Side-chain replacements in a minibinder against a chemotaxis methyltransferase

The target was the chemotaxis protein methyltransferase from Pseudomonadota.

Target sequence: MLASPSREFPFTTQDFEKIRKLIYDYAGIALSPGKEDMVYGRLARRLRALGLNSFGDYLHRLEQGDQGEFELFTNSLTTNLTSFFREGHHFPALAELLRAQREHGGVLQLWCSASSTGEEAWSMAITACEAFDSLTPPVQIIATDLDTHVLETARAGIYSADEVEKLDPARVRRFFVRQTDGRYQLRSELKSLVSFRQLNLIAQSWNIRGPFDAIFCRNVMIYFDKPTQNRILQRFSPLLKPTGLLFVGHSENLYHATDLFKLRGKTIYQKA

Starting minibinder sequence: MERKTYYEQLDDLKHALIKKLDEVIDELYEEYGIDAMSEEEHQKLLRLFAEAFNAGNYEEAEEKVEKFDEYVEELRRRMQ

The predicted pose of the binder on its target:
């Protein structure tokens, strides 16, 4: 039997509305009015970690430009679930795309637009290696995220045994090195395939040059309102090659943007 | 082991919901292909998912998850 939640810190409607504005302006995350309990629970942890006694003090700290806390604020307000080869049907499709473009003659360009702690971007890199049977395939991956801490984790490429040992043993042997503490690190050869950069999907300009053979934008659009999603999709379209594919997650659909993208496969889109 | 707070239980429910959507979508498309759901059915499934995901408290979230589960079972029955 659930009891009503008790709150250690006062949390007013005004506090919640200030949080909604801050996160929307900073990251484009549209919090519904009904998310007070989630927001409280997630941010109360930050207050305790900082030794603060009020949301007023916390919000003041954010408004004074504490960039490190702004990143933790943003990360606290999303539900992060990522793993290697999540939504695994995308990776055979990517391999097929890469092999079909083999006669391209140049470097194939991929963009992982919400890379988090890096599992998706590394899964794309592994897929490229498998498609070309090479640790140096003619593929370059740009992986972006707003959170600089997850990007540091991704660049290090070190993951728990629990996460890595779920993979096909042949992949583990080929692409990872087990560390003395039992964790796994991506082989150094793969690090040249992926460039991790900070990028805010709602920024007025992206310092990203296309055209791309594939864009992955998985499990992030659920946080944006429809106008924001549409603006992002409008900016993706000219960055994709005519033959390029857009991969989105299971929680996402593009039925509101059929003028830009047509469904080609399970959560895989081509330009309309 | 520490007893989970109300807020931790809410987070767990939302994490479980995400995993459930992934499993359902994978199952339906693996078994029935890209045409498993009509556009209208797919939109409804994702609408019910979003309502549960965005629920503001545990009781509301649990109610919305139940509605999502019911629709998943309706889809499965239709496809048999």
């Amino acid at each position: 039997m659930l009891a009503s939640p008790s709150r250690e810190f006062p949390f007013t409607t005004q506090d919640f509305e200030k949080i909604r504005k801050l996160i929307y302006d900073y990251a484009g995350i549209a919090l519904s009015p009904g998310k007070e309990d989630m927001v409280y629970g997630r941010l109360a942890r930050r207050l305790r970690a900082l030794g603060l006694n009020s949301f007023g003090d916390y919000l003041h700290r954010l408004e004074q430009g504490d960039q490190g806390e702004f990143e933790l604020f943003t990360n606290s307000l999303t539900t992060n679930l990522t793993s290697f080869f999540r939504e695994g049907h995308h990776f055979p499709a990517l391999a097929e795309l890469l092999r079909a473009q083999r006669e391209h003659g140049g470097v194939l360009q991929l963009w992982c637009s919400a890379s988090s702690t890096g599992e998706e971007a590394w899964s794309m890199a592994i897929t490229a290696c498998e498609a070309f049977d090479s640790l140096t395939p003619p593929v370059q991956i740009i992986a972006t995220d707003l959170d600089t801490h997850v990007l540091e984790t991704a660049r290090a490429g070190i993951y728990s045994a629990d996460e890595v040992e779920k993979l096909d043993p042949a992949r583990v042997r080929r692409f990872f090195v087990r560390q003395t503490d039992g964790r796994y690190q991506l082989r150094s050869e793969l690090k040249s395939l992926v460039s991790f950069r900070q990028l805010n999907l709602i920024a007025q300009s992206w310092n990203i040059r296309g055209p791309f053979d594939a864009i992955f934008c998985r499990n992030v659009m659920i946080y944006f309102d429809k106008p924001t999603q549409n603006r992002i999709l409008q900016r993706f379209s000219p960055l994709l090659k005519p033959t390029g594919l857009l991969f989105v997650g299971h929680s996402e659909n593009l039925y509101h943007a059929t003028d830009l993208f047509k469904l080609r496969g399970k959560t895989i889109y081509q330009k309309a | 082991m520490e007893r989970k707070t109300y807020y931790e239980q809410l987070d767990d429910l939302k994490h479980a919901l995400i995993k459930k959507l992934d499993e359902v979508i994978d199952e339906l498309y693996e078994e029935y292909g890209i045409d498993a759901m009509s556009e209208e059915e797919h939109q409804k499934l994702l609408r019910l998912f979003a309502e549960a995901f965005n629920a503001g408290n545990y009781e509301e979230a649990e109610e919305k998850v139940e509605k999502f589960d019911e629709y998943v079972e309706e889809l499965r029955r239709r496809m048999q």

All structures and effects on binding described here were computed, not measured.

Following Y6L/G56R/Y58L, the binder was predicted to bind far more weakly than the starting design. Originally, binder Tyr6 lay against target Pro5 and hydrogen-bonded to target Asp37, binder Gly56 shared a backbone hydrogen bond with target Gly34, and binder Tyr58 touched target Leu2. The variant could not be placed reliably on the target, and any of these replacements might have been responsible.

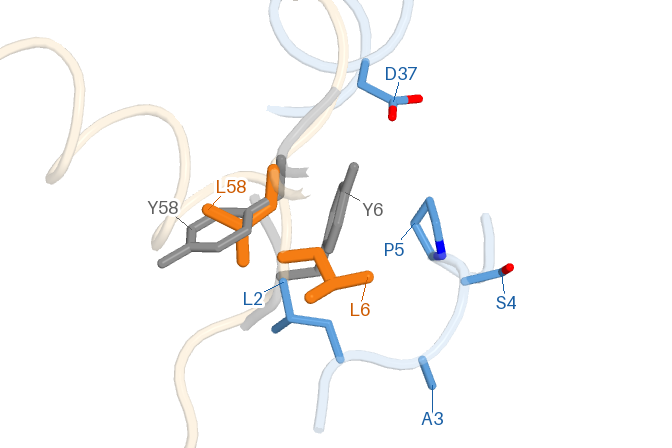
Y6L and Y58L overlaid on the earlier pose near target Leu2, Pro5 and Asp37, with old side chains gray, new ones orange and target residues blue. Dashes in these pictures mark polar contacts in a single prediction; the text goes by what most predictions agree on, which may be fewer bonds.

The predicted effect of Y6I/Y7E/I25Q on target engagement was a large reduction, again without a dependable pose. Binder Tyr7 had rested against target Asp37, Tyr40 and Gly41, and binder Ile25 against target His250. A glutamate might have been repelled by target Asp37, although both this variant and the previous one also removed binder Tyr6.

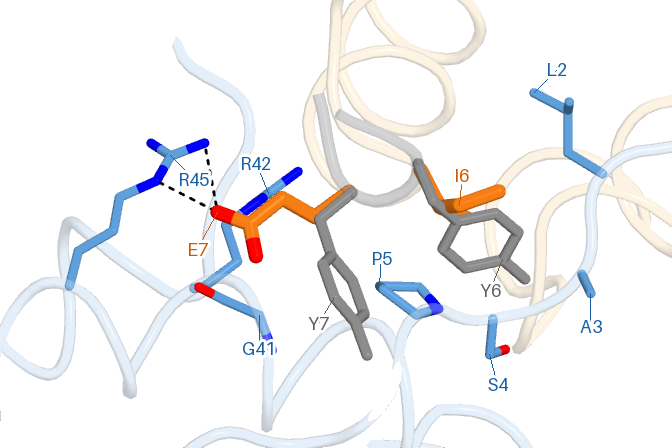
Y7E and Y6I, with target Pro5, Gly41, Arg42 and Arg45.

Introducing H15D/I18F gave essentially no shift in predicted binding, so the starting design stayed. Binder Asp15 touched target Leu81, whereas the histidine had touched target Thr79. Binder Phe18 kept target Leu81 and reached Asn219 and Ser251, but also gave up Thr79. The gains and losses may have cancelled.

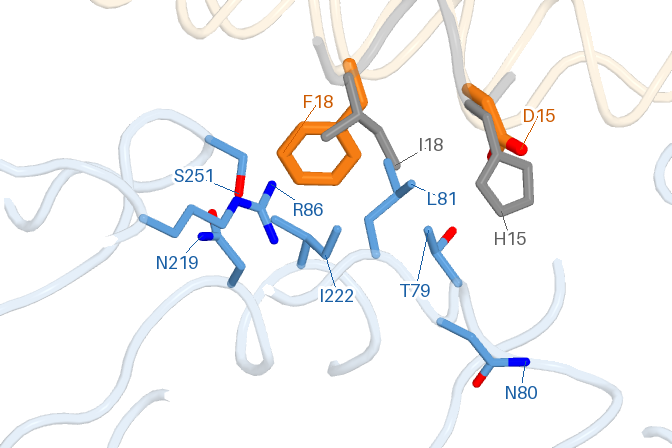
I18F and H15D, with target Thr79, Leu81, Asn219 and Ser251.

Against the starting design, I18H/Q43K/F53Q was computed to be about equivalent and was not kept. Binder His18 retained contact with target Leu81, and binder Lys43 with target Tyr255. Binder Gln53 lost the phenylalanine's contacts with target Thr79, Ile222 and Tyr223. Gains elsewhere, including a hydrogen bond from binder Tyr6 to target Ser4, may have compensated.

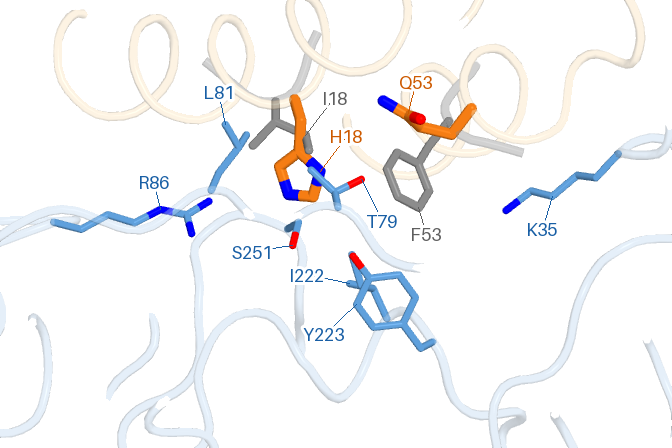
I18H and F53Q, with target Lys35, Leu81, Ile222 and Tyr223.

Predicted binding strength for D11S/D22I was far lower than for the starting design. Binder Asp11 had formed salt bridges with target Arg42 and Arg45, while binder Asp22 had paired with target Arg86 and hydrogen-bonded to target His250. No reliable pose emerged. Neutral side chains cannot form salt bridges, so losing either charge was a plausible cause.

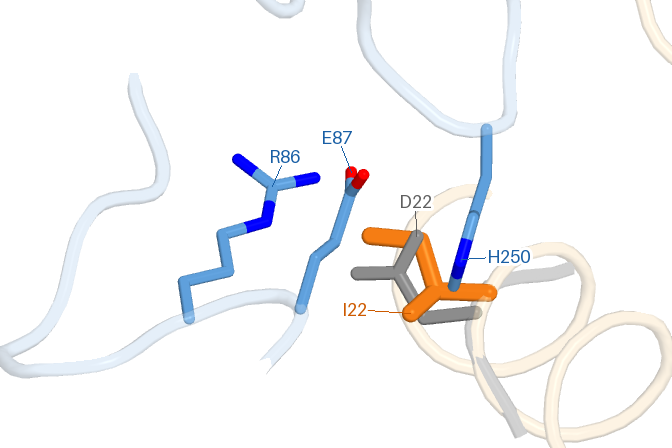
D22I overlaid on the earlier pose, with target Arg86, Glu87 and His250.

The K14L/A36S variant was predicted to bind more tightly and became the best design so far. Binder Lys14 had grazed target Lys35 and Met38, and the leucine grazed target Met38, Arg42 and Thr79. Removing a positive charge near these basic residues may have helped, and binder Phe53 gained a backbone hydrogen bond to target Lys35. Binder position 36, in a loop, had no lasting target contact before or after, though an indirect contribution remained possible.

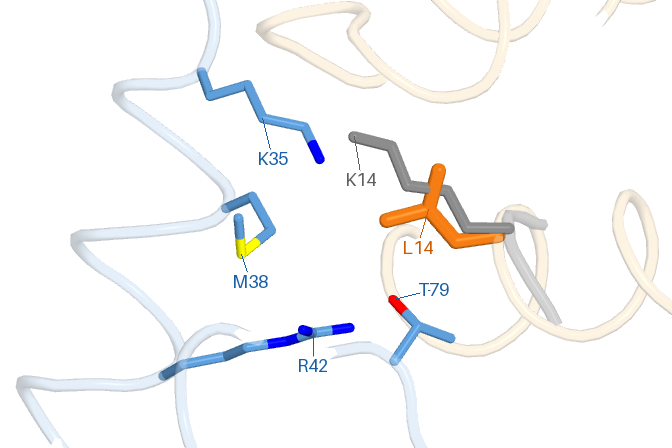
K14L, with target Lys35, Met38, Arg42 and Thr79.

Following L21I/E39D, the binder was expected to bind about as strongly as before, and neither replacement was retained. Binder Ile21 touched target Ser251 just as the leucine had. Binder Asp39, in the second helix, made firmer contact with target Tyr255 and formed a salt bridge with target Lys266. That brought no evident benefit, perhaps because pairing charges costs them favorable interactions with water.

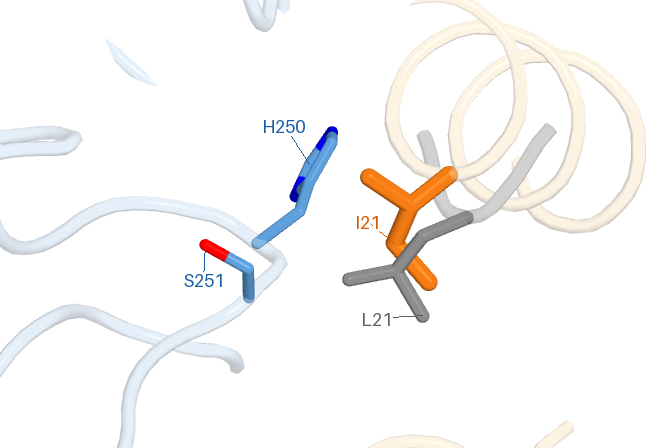
L21I, with target His250 and Ser251.

The modelled effect of D22I/M37L was improved engagement, and both replacements were carried forward. Binder Asp22 had paired with target Arg86 but also sat near the negative charge of target Glu87. The isoleucine lay against both, as well as target Asn219 and His250, plausibly trading a mixed electrostatic situation for a closer fit. Binder Leu37 made a backbone hydrogen bond to target Lys266, where the methionine had made no stable contact. Either replacement could have helped. The result also cast suspicion on D11S in the earlier D11S/D22I variant, although the surrounding sequence differed.

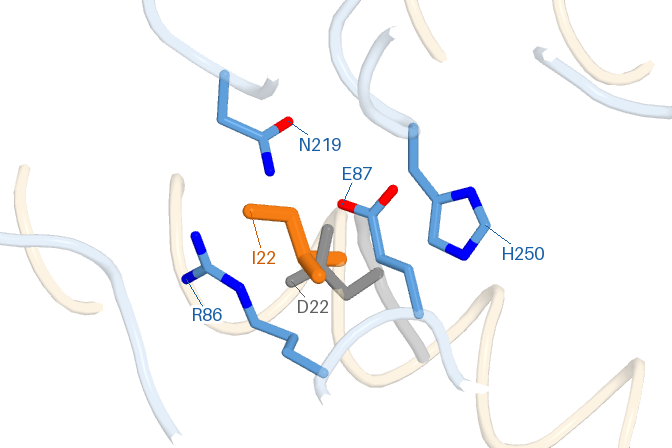
D22I, with target Arg86, Glu87, Asn219 and His250.

Introducing Y7F/H15L produced a steep decline in predicted binding. Binder Phe7 kept the ring's contacts with target Pro5, Asp37, Tyr40 and Gly41, but lost the tyrosine's hydrogen bond to target Arg7. Binder Leu15 still touched target Thr79. The missing hydroxyl may have mattered, as may a nonpolar side chain at position 15, but the modest contact changes did not fully explain so large a drop.

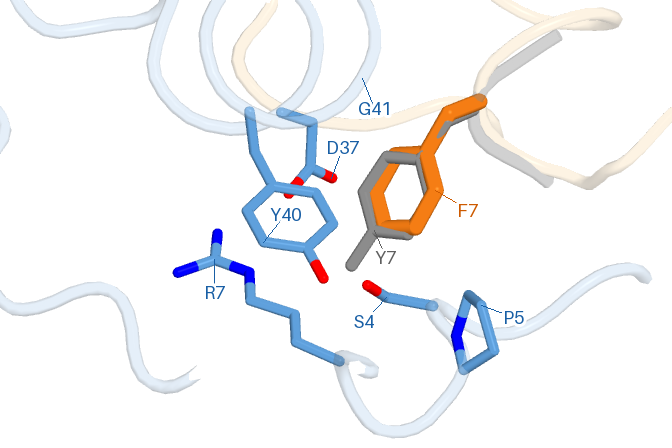
Y7F, with target Pro5, Arg7, Asp37 and Tyr40.

Against the best design so far, H15D/I18F/L21Y was computed to be stronger and took its place. Binder Asp15 added a salt bridge with target Arg42 and a hydrogen bond to target Thr79. Binder Phe18 lay against target Thr79 and Leu81, whereas the isoleucine had met Leu81 and Ile222. Binder Tyr21 kept target Ser251 and reached target His250, hydrogen-bonding to its backbone. Because H15D/I18F had been neutral earlier, the tyrosine was a tempting explanation, but the intervening replacements could also have changed how that pair fitted.

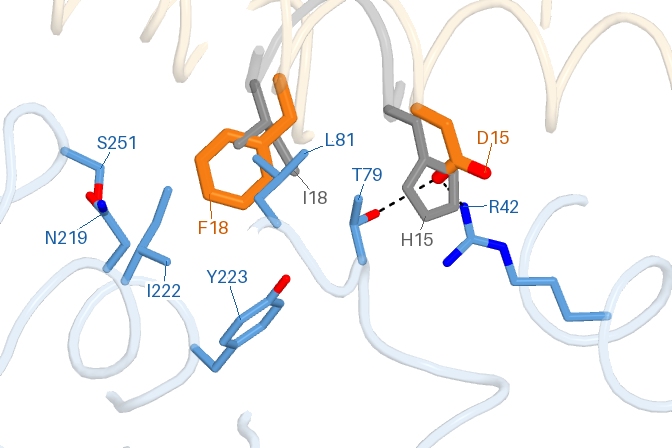
I18F and H15D, with target Arg42, Thr79, Leu81 and Ile222.

Predicted binding strength for I22D/F49H was far lower than for the best design so far. Binder Asp22 regained the salt bridge with target Arg86, but again sat near target Glu87 and lost the isoleucine's contact with target His250. Binder His49 only brushed target Ser251, whereas the phenylalanine had rested on target Ile222. Both replacements made a hydrophobic position polar, and either could have been costly.

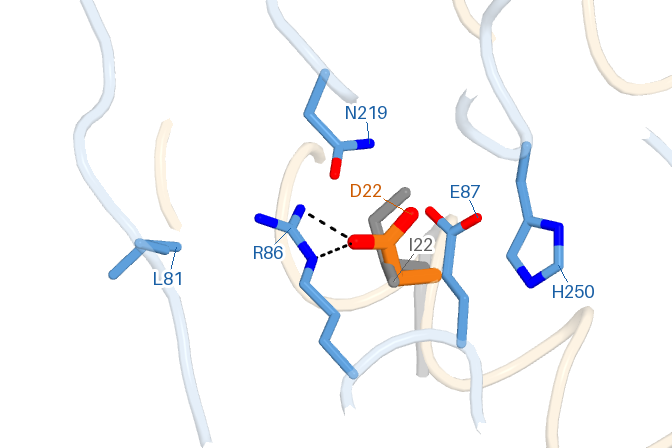
I22D, with target Arg86, Glu87 and His250.

The K19F/D26W variant was predicted to bind much more weakly and had no trustworthy pose. Binder Lys19 had touched target Leu81, and binder Asp26 had hydrogen-bonded to target His250 and the backbone of target Glu87. Tryptophan probably could not reproduce those bonds, and either new ring might have crowded the interface.

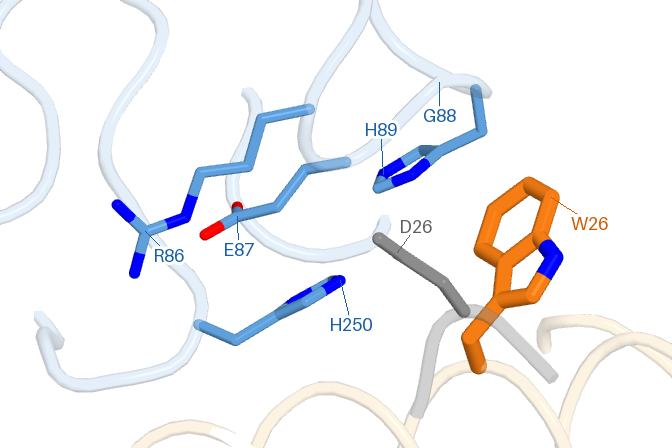
D26W, with target Glu87, His89 and His250.

Following D15G/E39K, the binder was expected to bind more weakly than the best design so far. Binder Gly15 lost the aspartate's bonds to target Arg42 and Thr79, and glycine also tends to destabilize helices. Binder Lys39 touched target Tyr255 but lacked the glutamate's hydrogen bond to it and its contact with target Leu263. Binder Gln43 also let go of target Asn253, so the cost may have been spread across both helices.

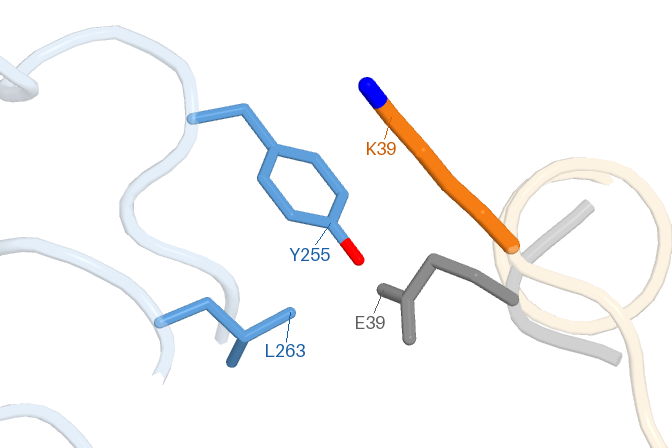
E39K, with target Tyr255 and Leu263.

The computed effect of D15E/Y21L on engagement was a large reduction. Binder Glu15 kept the negative charge but touched target Leu81 instead of bonding to Arg42 and Thr79, suggesting that its extra length fitted poorly. Binder Leu21 retained target Ser251 but lost target His250, including the backbone hydrogen bond. This was consistent with a useful role for the tyrosine, without isolating it.

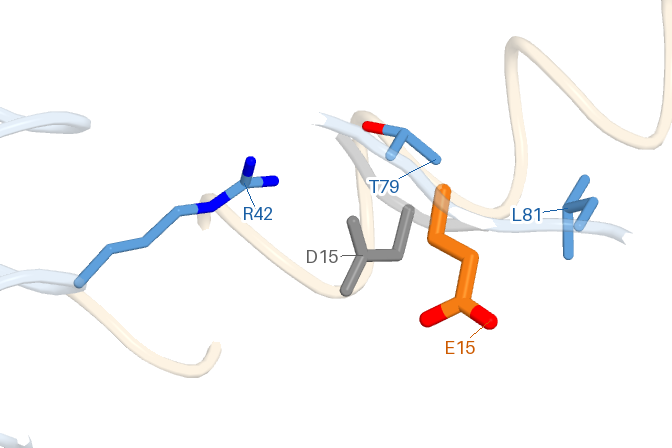
D15E, with target Arg42, Thr79 and Leu81.

Introducing D15H/I34V left predicted binding about level, and the variant was not adopted. Binder His15 lay against target Thr79 and Leu81 without the aspartate's polar bonds. Binder Val34, in a loop, kept target His89 but lost target Lys266. The salt bridge at position 15 therefore seemed dispensable here, perhaps offset by the histidine's fit or by new contacts near the target's amino terminus.

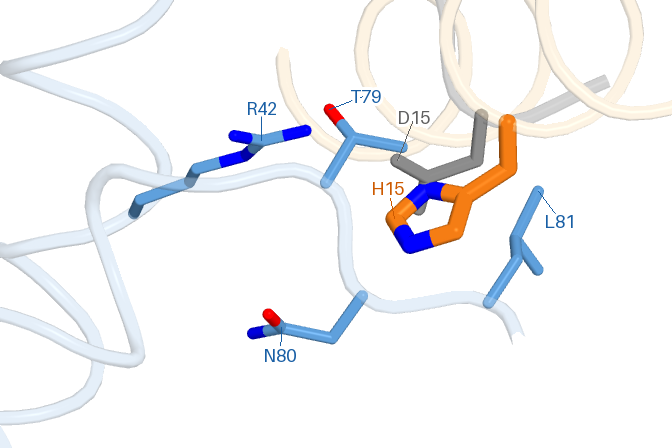
D15H, with target Arg42, Thr79 and Leu81.

The best design overall carried K14L/H15D/I18F/L21Y/D22I/A36S/M37L. It was predicted to bind far better than the starting design, with a confidently modelled interface.

Final sequence: MERKTYYEQLDDLLDALFKKYIEVIDELYEEYGIDSLSEEEHQKLLRLFAEAFNAGNYEEAEEKVEKFDEYVEELRRRMQ

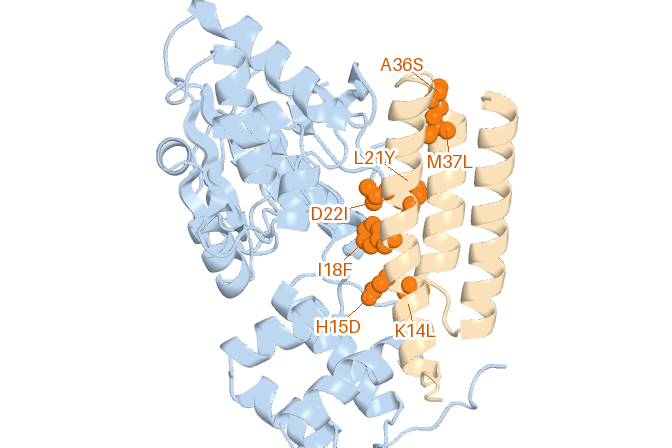
The final complex, with the target pale blue, the binder pale orange and side chains that differ from the start as orange spheres.

The predictions favored a binder whose first helix carried most of the interface, although every preference was inferred from combined replacements. Near the start of that helix, they favored binder Tyr6 and Tyr7 for hydrogen bonds to target Asp37 and Arg7, binder Asp11 opposite target Arg42 and Arg45, and an uncharged binder Leu14 beside target Met38. Binder position 15 accepted aspartate or histidine, and position 18 tolerated several side chains against target Leu81. Around target Arg86, Glu87 and His250, the favored binder set was an aromatic hydrogen-bond donor at 21, a hydrophobic isoleucine at 22 and a small, polar aspartate at 26. Binder Leu37, Glu39 and Phe49 added contacts with target Lys266, Tyr255 and Ile222, respectively.

The predictions disfavored variants that replaced the binder's first-helix interface tyrosines at 6, 7 or 21, neutralized Asp11, put glycine, leucine or glutamate at 15, placed bulky rings at 19 and 26, or made positions 22 and 49 polar together.